A binder for this site on a TonB-linked outer membrane protein (SusC/RagA family, from Marinilabiliaceae) faces a chemically mixed surface. Its strands and loops carry aliphatic and aromatic side chains alongside charged and polar groups. Covering nonpolar surface is generally favorable, but any polar group that loses its water in the process needs a new partner.

Target sequence: MKKALLLFAMVTFMSMSSFTGEKNNKAKATVVAKTSINGSVMDETTGETLVGVEVILEGTDLKTYTDFDGHFTFDGVSVGKYTVNAKLISYNEIKGRELKVEASTHNHIAFKMKQANK

Starting minibinder, 72 residues: HNESEEERERRERREEKRELKRAFYAFLLAADAEYLRARAANGGDPEAAEVRAVERKNLRRAVEIHERIYGQ

Backbone model:
């Protein structure tokens, strides 16, 4: 209902969050081309979409959370190889998921997460 | 309303879960903003006492909300 205000705040928030990575002076991927990564996260057993999953591109300052529909997006990603990690309370963390990001296609990744101790 | 009692209860559970998911997402955005403010106020130090206190508080709240969504 008040989506326009939320979207505006989200855009501003994401921009500010990206800039707080000032301490990271590492060279990003060697190729200048920029693209995006899109993904989704769901419960492996129930198929339910998982909101609030923290998704991180290792070696970068990029972090996001899955939205209400279990979707996430990274924008402005240089081409290259990345390791994608996904973390949610009460779920087994996914570490070391490799993704080769290419300029010419949609870069898509999907996670199925398993509940810890279930 | 021409719903059976069973259909009404199922709809209400879906609506409640949807509201909880929306609240959780909104909470995470606010918690991130609070964390970043605490970081900025402490020279970007993730180990500063204020930063760690914000993290612990928000983690505890996140666990509570997550349990309401998925732990029932």
């Amino acid at each position: 209902m008040k989506k326009a205000l939320l979207l505006f705040a989200m855009v501003t928030f994401m921009s500010m969050s990206s800039f707080t990575g000032e301490k990271n002076n590492k060279a990003k991927a060697t190729v200048v081309a920029k693209t995006s990564i899109n993904g989704s996260v769901m419960d492996e057993t129930t198929g339910e979409t998982l909101v609030g999953v923290e998704v991180i591109l290792e070696g970068t300052d990029l972090k996001t959370y899955t939205d209400f529909d279990g979707h996430f997006t990274f924008d402005g990603v240089s081409v290259g190889k990345y390791t994608v990690n996904a973390k949610l309370i009460s779920y087994n963390e996914i570490k070391g998921r490799e993704l080769k990001v290419e300029a010419s296609t949609h870069n898509h990744i999907a996670f199925k997460m398993k509940q810890a101790n279930k | 309303h021409n719903e059976s009692e069973e259909e009404r209860e199922r709809r209400e559970r879906r609506e409640e879960k949807r509201e909880l998911k929306r609240a959780f997402y909104a909470f995470l955005l606010a918690a991130d903003a609070e964390y970043l403010r605490a970081r900025a106020a402490n020279g970007g130090d993730p180990e500063a006492a204020e930063v760690r206190a914000v993290e612990r508080k928000n983690l505890r709240r996140a666990v509570e909300i997550h349990e309401r969504i998925y732990g029932q």

All structures and binding outcomes described here come from computation, and none has been measured. Each candidate is made from the best design so far, called the incumbent, and edits always refer to binder residues.

## Candidate 1: Y25→F and I69→V

These edits remove a hydroxyl in helix 1 and shorten a side chain in helix 2. The starting design cannot be placed reliably on the target, so neither old residue has known partners. Computed binding goes down. The candidate's placement is also uncertain, and the starting design remains the incumbent.

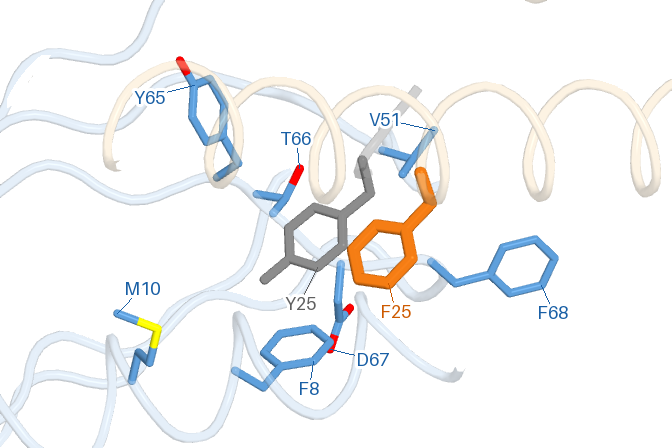
Y25→F near target Y65, T66 and D67, with the old side chain gray, the new one orange and target residues blue. Throughout, dashed lines are the polar contacts of just the one model drawn; the description keeps to bonds found in a majority of the models.

## Candidate 2: K21→D and I69→L

A positive charge in helix 1 becomes negative, and an isoleucine in helix 2 becomes its isomer. The pair is expected to reduce affinity and is dropped. No dependable interface emerges to explain why.

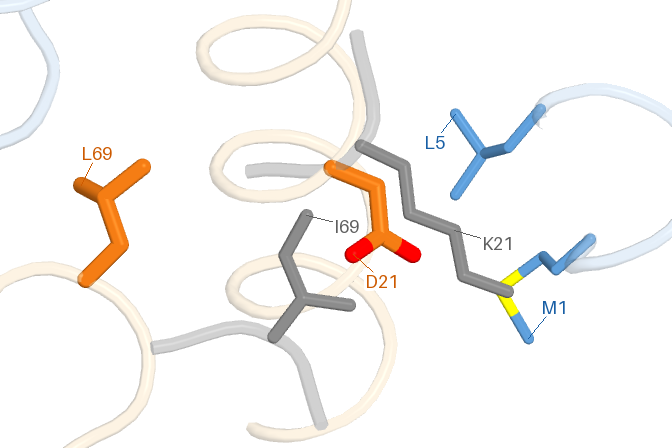
K21→D and I69→L in overlay, with target M1 and L5.

## Candidate 3: K21→W and H66→M

Each helix trades a polar side chain for a hydrophobic one. Computed binding falls, and neither edit is kept. The added nonpolar surface does not settle the binder into a defined position.

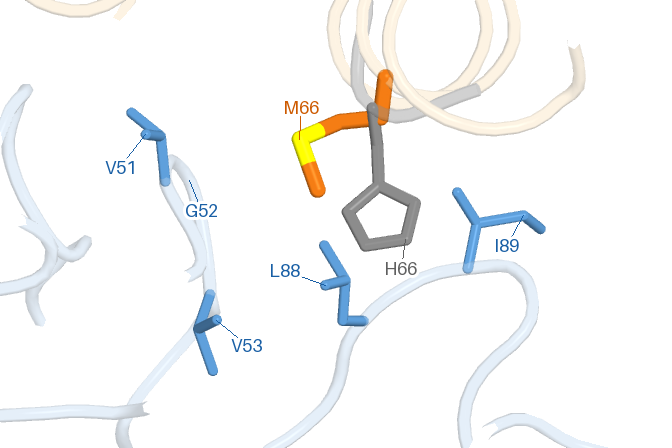
H66→M in overlay, near target V51, G52, L88 and I89.

## Candidate 4: F24→L and Y70→W

One aromatic residue becomes aliphatic while another grows larger. Affinity is expected to drop, so the incumbent stands. With the placement still unresolved, the loss has no structural explanation.

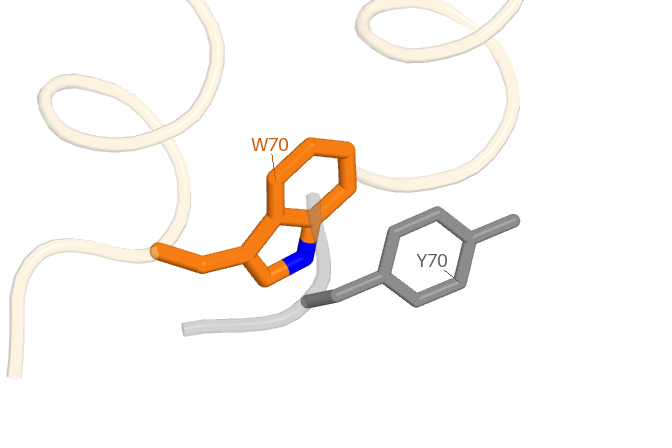
Y70→W in overlay, with no target residue close enough to draw.

## Candidate 5: A62→K and E67→M

Helix 2 gains a lysine and loses a glutamate, making it more positive. Computed binding goes down, again without a trustworthy arrangement of the two chains. Both edits are discarded.

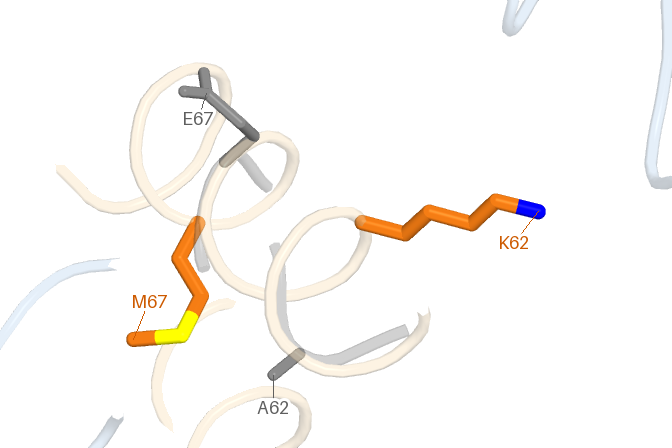
A62→K and E67→M in overlay, with no target residue in drawing range.

## Candidate 6: E67→R

A single edit reverses a charge on helix 2. Predicted affinity is about the same, and the edit is not adopted. This reversal alone appears insufficient to establish an interface.

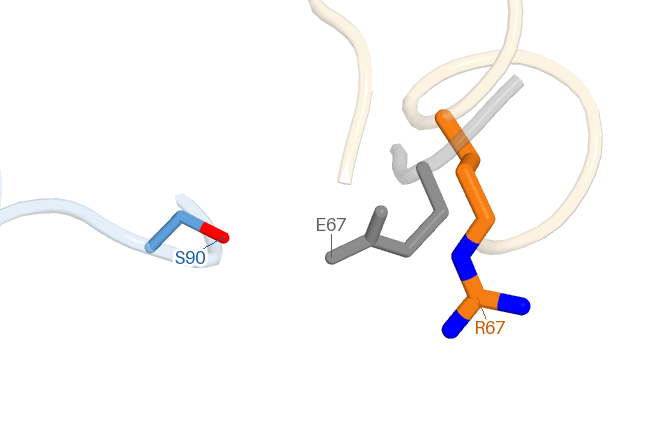
E67→R beside target S90.

## Candidate 7: Y25→L and L29→V

Two side chains a turn apart on helix 1 become smaller. Computed binding holds roughly level, and the starting design stays. Since neither design docks convincingly, the tie says little about what these positions would need in a formed interface.

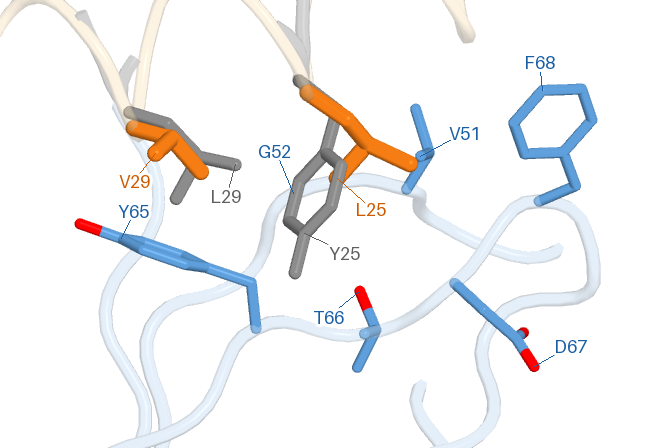
Y25→L and L29→V in overlay, near target V51, Y65 and F68.

## Candidate 8: A62→I and G71→N

An alanine in helix 2 becomes a bulkier hydrophobic residue, and a glycine in the following loop gains an amide side chain. Together the edits are expected to enhance affinity, and this candidate becomes the incumbent.

The binder now has a defined position. On helix 1, K21 forms a salt bridge with target E48, while F24, Y25 and L28 cover a patch around target V51, G52 and Y65. Helix 2 contributes H66 and Y70. Yet neither I62 nor N71 touches the target consistently, so their contacts do not explain the gain. An indirect effect on the binder's shape is possible.

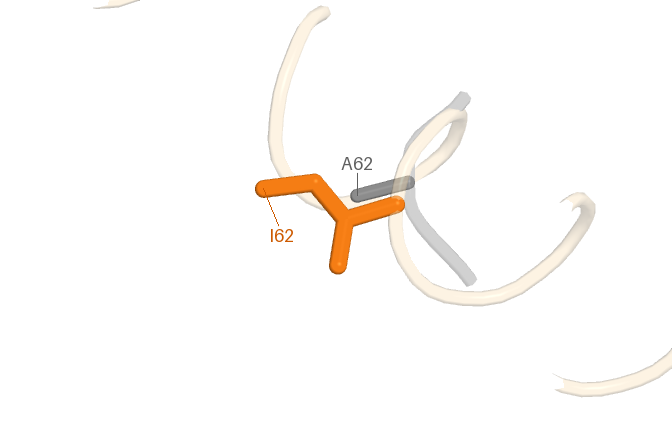
A62→I in overlay, with no target residue near enough to show.

## Candidate 9: L36→I

Binder L36, on helix 1, has no lasting contact with the target. Moving its branch point leaves computed binding essentially unchanged, and leucine is retained. The binder shifts, but isoleucine finds no steady partner either, which probably accounts for the indifference.

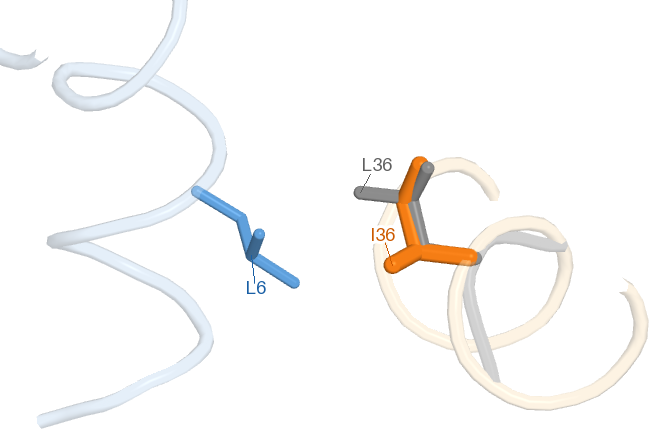
L36→I in overlay, with target L6.

## Candidate 10: F24→L

The ring of binder F24 rests against target V51 and G52. With leucine in its place, expected affinity hardly moves, and the incumbent stays. The binder adjusts its position, and L24 only grazes target V51. The full ring contact therefore seems dispensable: a residue can sit in an interface without contributing much.

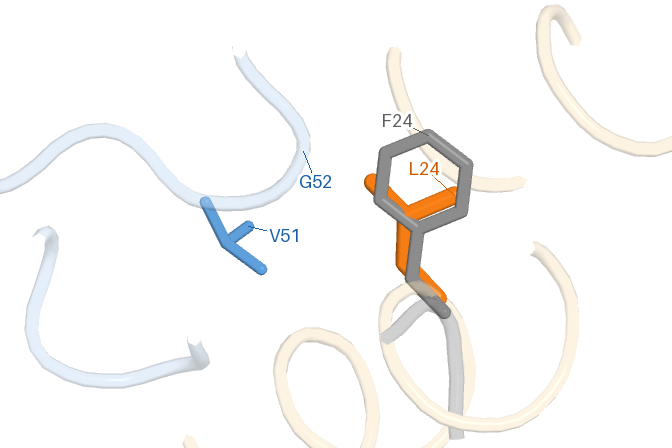
F24→L beside target V51 and G52.

## Candidate 11: L28→E and Y70→M

Binder L28 lies against target G52 and Y65. Binder Y70 touches target E48, L50 and V51 and hydrogen-bonds to the backbone of T49 and V51. Computed binding drops sharply, and the candidate is rejected.

Its position on the target is no longer defined. Glutamate may be costly to bury where leucine sat, and methionine cannot reproduce the hydrogen bonding of a tyrosine hydroxyl. Either change, or both, could be responsible.

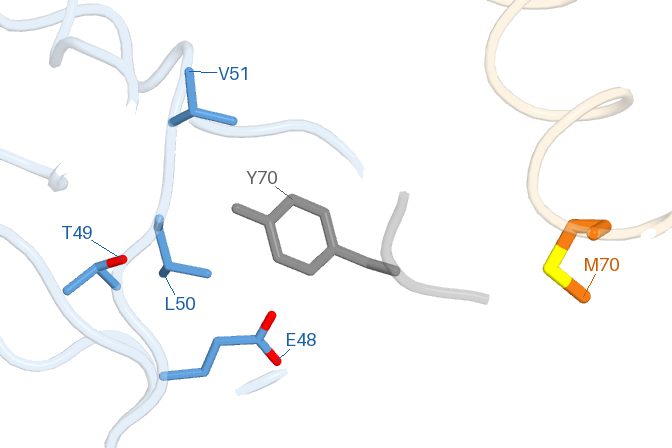
Y70→M in overlay, near target E48, T49, L50 and V51.

## Candidate 12: K21→R and Y70→E

Besides pairing with target E48, binder K21 hydrogen-bonds to the backbone of target T49 and lies along V51 and F68. Binder Y70 engages the same target loop, from E48 to V51. These edits are expected to reduce affinity greatly and are not kept.

No reliable docking remains. Arginine preserves the charge at position 21, though with a different shape, whereas glutamate removes a ring and could repel target E48. Y70→E is the more drastic change chemically, but its effect is not isolated.

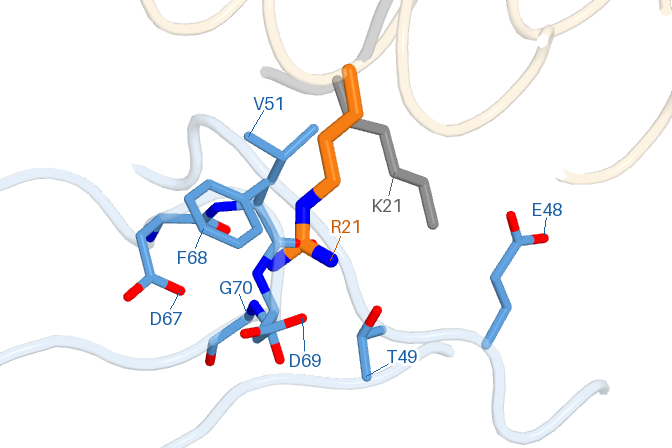
K21→R in overlay, near target E48, T49, V51 and F68.

## Candidate 13: Y25→N and R39→K

On helix 1, Y25 lies across the target strand at Y65, T66 and D67, while R39 has no regular partner on the target. Computed binding goes down steeply, so the incumbent is unchanged.

The binder's placement becomes uncertain. The likelier cause is that a small, polar asparagine cannot cover the strand as a ring does, although a contribution from R39→K cannot be excluded.

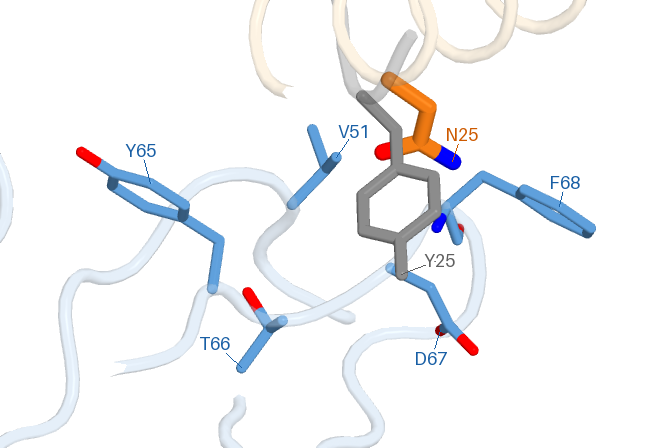
Y25→N in overlay, near target Y65, T66 and D67.

## Candidate 14: H66→D

Binder H66, on helix 2, contacts target L88 and I89 and hydrogen-bonds to the I89 backbone. Aspartate here is expected to enhance affinity by a large margin, giving a new incumbent.

D66 still touches target I89 and now hydrogen-bonds to both the backbone and the side chain of S90. A short carboxylate is well suited to accepting bonds from a backbone NH and a neighboring hydroxyl. As the binder shifts, its Y70 gives up the bond to target T49 and the packing against V51, settles against L88 and Y91, and bonds through its own backbone to target Q115. The gain belongs to this one edit, but probably reflects both the new polar anchor and the reseated tyrosine.

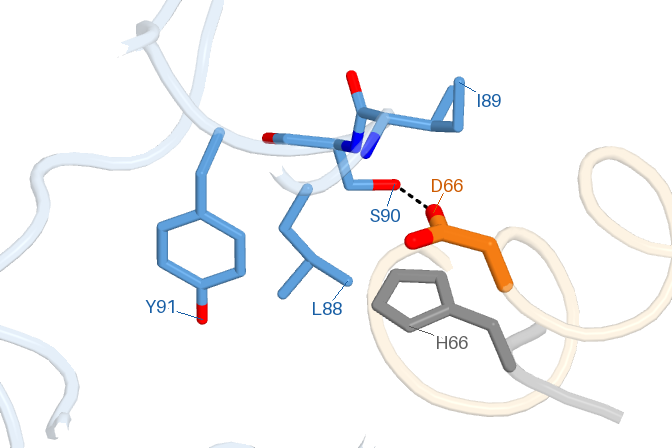
H66→D beside target L88, I89, S90 and Y91.

## Candidate 15: K21→Q and L28→W

Binder K21 still engages target E48, T49, V51 and F68, and binder L28 still meets target G52 and Y65. A large fall in computed binding follows, and both edits are set aside.

The complex loses its defined arrangement. Glutamine cannot form the salt bridge, and tryptophan may be too bulky for the space that leucine fills. Their separate costs are unknown.

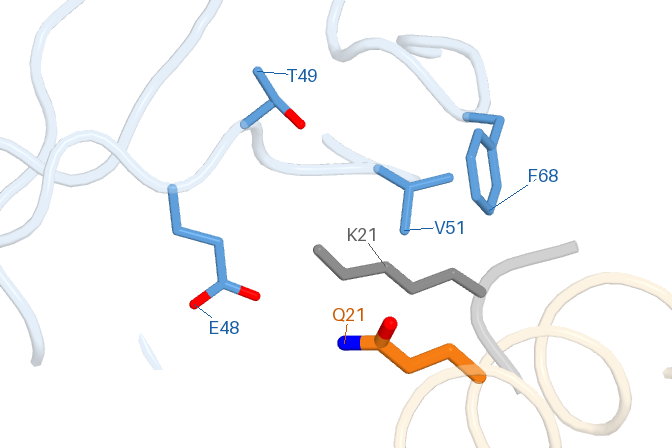
K21→Q in overlay, near target E48, T49, V51 and F68.

## Candidate 16: D66→N and Y70→E

Binder D66 holds target I89 and S90. Binder Y70 sits among target L50, L88 and Y91, with hydrogen bonds to the V51 backbone and to Q115. Replacing both is expected to reduce affinity severely, and the incumbent stands.

The candidate cannot be positioned with confidence. Asparagine is a weaker hydrogen-bond acceptor than aspartate, and glutamate would bring a charge among largely nonpolar neighbors. Both candidates carrying Y70→E fare badly, which casts suspicion on that edit without proving it the cause.

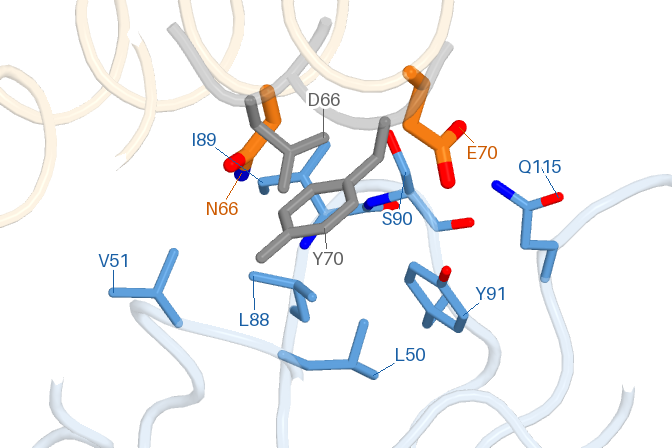
D66→N and Y70→E in overlay, near target L50, L88, S90 and Y91.

## Candidate 17: K21→P and Y25→I

These edits replace the lysine paired with target E48 and the ring that covers target Y65 through D67. Computed binding is far lower, and neither is carried forward.

No clear binding geometry survives. Proline removes the charge and tends to disrupt a helix, while isoleucine lacks the broad, flat face of tyrosine, so both shape and contacts may suffer.

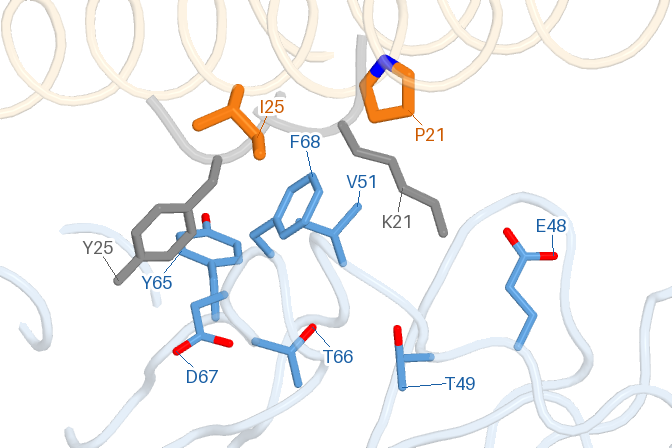
K21→P and Y25→I in overlay, near target E48, V51, Y65 and F68.

## Candidate 18: N71→G

Binder N71 now hydrogen-bonds to target S90, and this edit restores the original glycine. Expected affinity stays about level, so asparagine remains. The binder shifts and G71 merely brushes target S90, suggesting that the lost bond is worth little. This hints that A62→I mattered more in candidate 8, though the interface has changed since then.

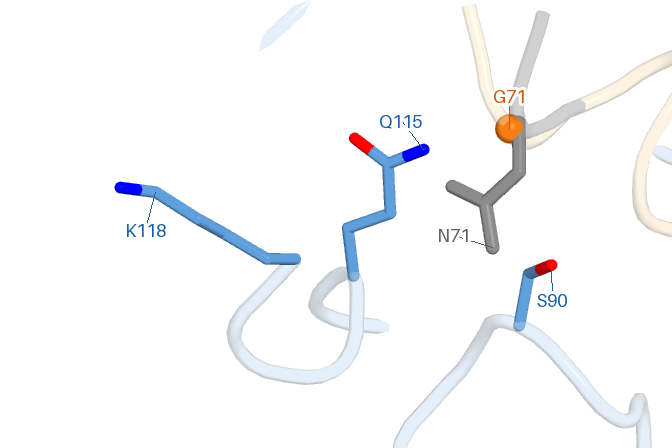
N71→G near target S90, Q115 and K118.

## Candidate 19: A23→G and V63→I

A23, on helix 1, makes no persistent target contact, while V63, on helix 2, leans on target I89. Computed binding goes up, and both edits are kept.

The binder shifts, with G23 still lacking a steady partner and I63 still against target I89. The extra carbon of isoleucine may improve that hydrophobic fit. However, glycine usually loosens a helix and could influence the shift, so neither edit can take sole credit.

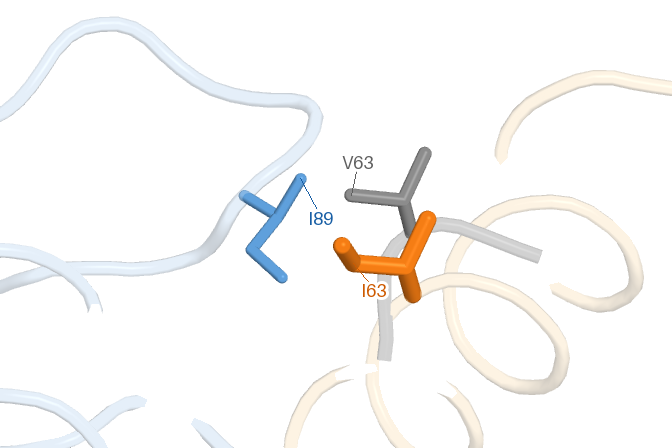
V63→I beside target I89.

## What the target wants from a binder

The best design overall is candidate 19, which carries A23→G, A62→I, V63→I, H66→D and G71→N. Its interface is confidently modelled, and its predicted binding is far better than that of the start.

Final sequence: HNESEEERERRERREEKRELKRGFYAFLLAADAEYLRARAANGGDPEAAEVRAVERKNLRRIIEIDERIYNQ

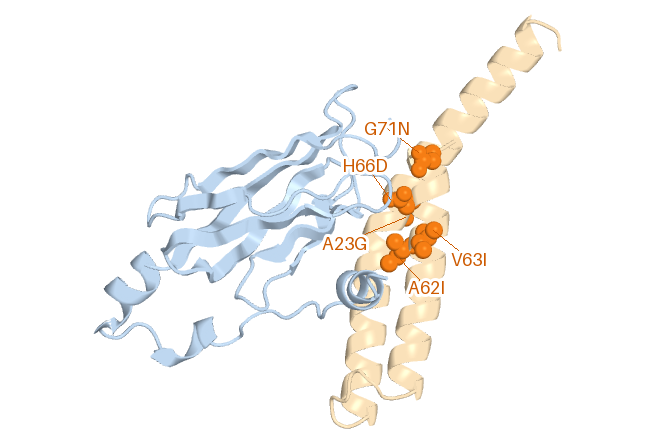
The final complex, with the target pale blue, the binder pale orange and side chains that differ from the start as orange spheres.

On helix 1, the predictions favor lysine at 21, whose charged tip pairs with target E48 while its carbon chain lies along V51 and F68. They also favor tyrosine at 25 across target Y65 to D67, and a medium-sized hydrophobic residue at 28 against target G52 and Y65. These preferences are inferred from paired edits. Position 24 accepts either phenylalanine or leucine. Binder K17 and D32 add salt bridges to target E48 and K63 respectively, and binder R22 touches target F68, but none of these three is tested.

On helix 2, the clearest preference is for aspartate at 66, bonded to target S90. The predictions also favor tyrosine at 70, which combines packing among target L50, L88 and Y91 with hydrogen bonding, and possibly isoleucine at 63 against target I89. Binder I62 and G23 accompany gains without steady contacts, while the edits tried alone at 36 and 71 make little difference.

The changes to avoid are those that accompany the largest predicted losses: replacing binder K21, putting a small polar residue or isoleucine at 25, introducing an acid or great bulk at 28, and exchanging the ring at 70 for methionine or glutamate.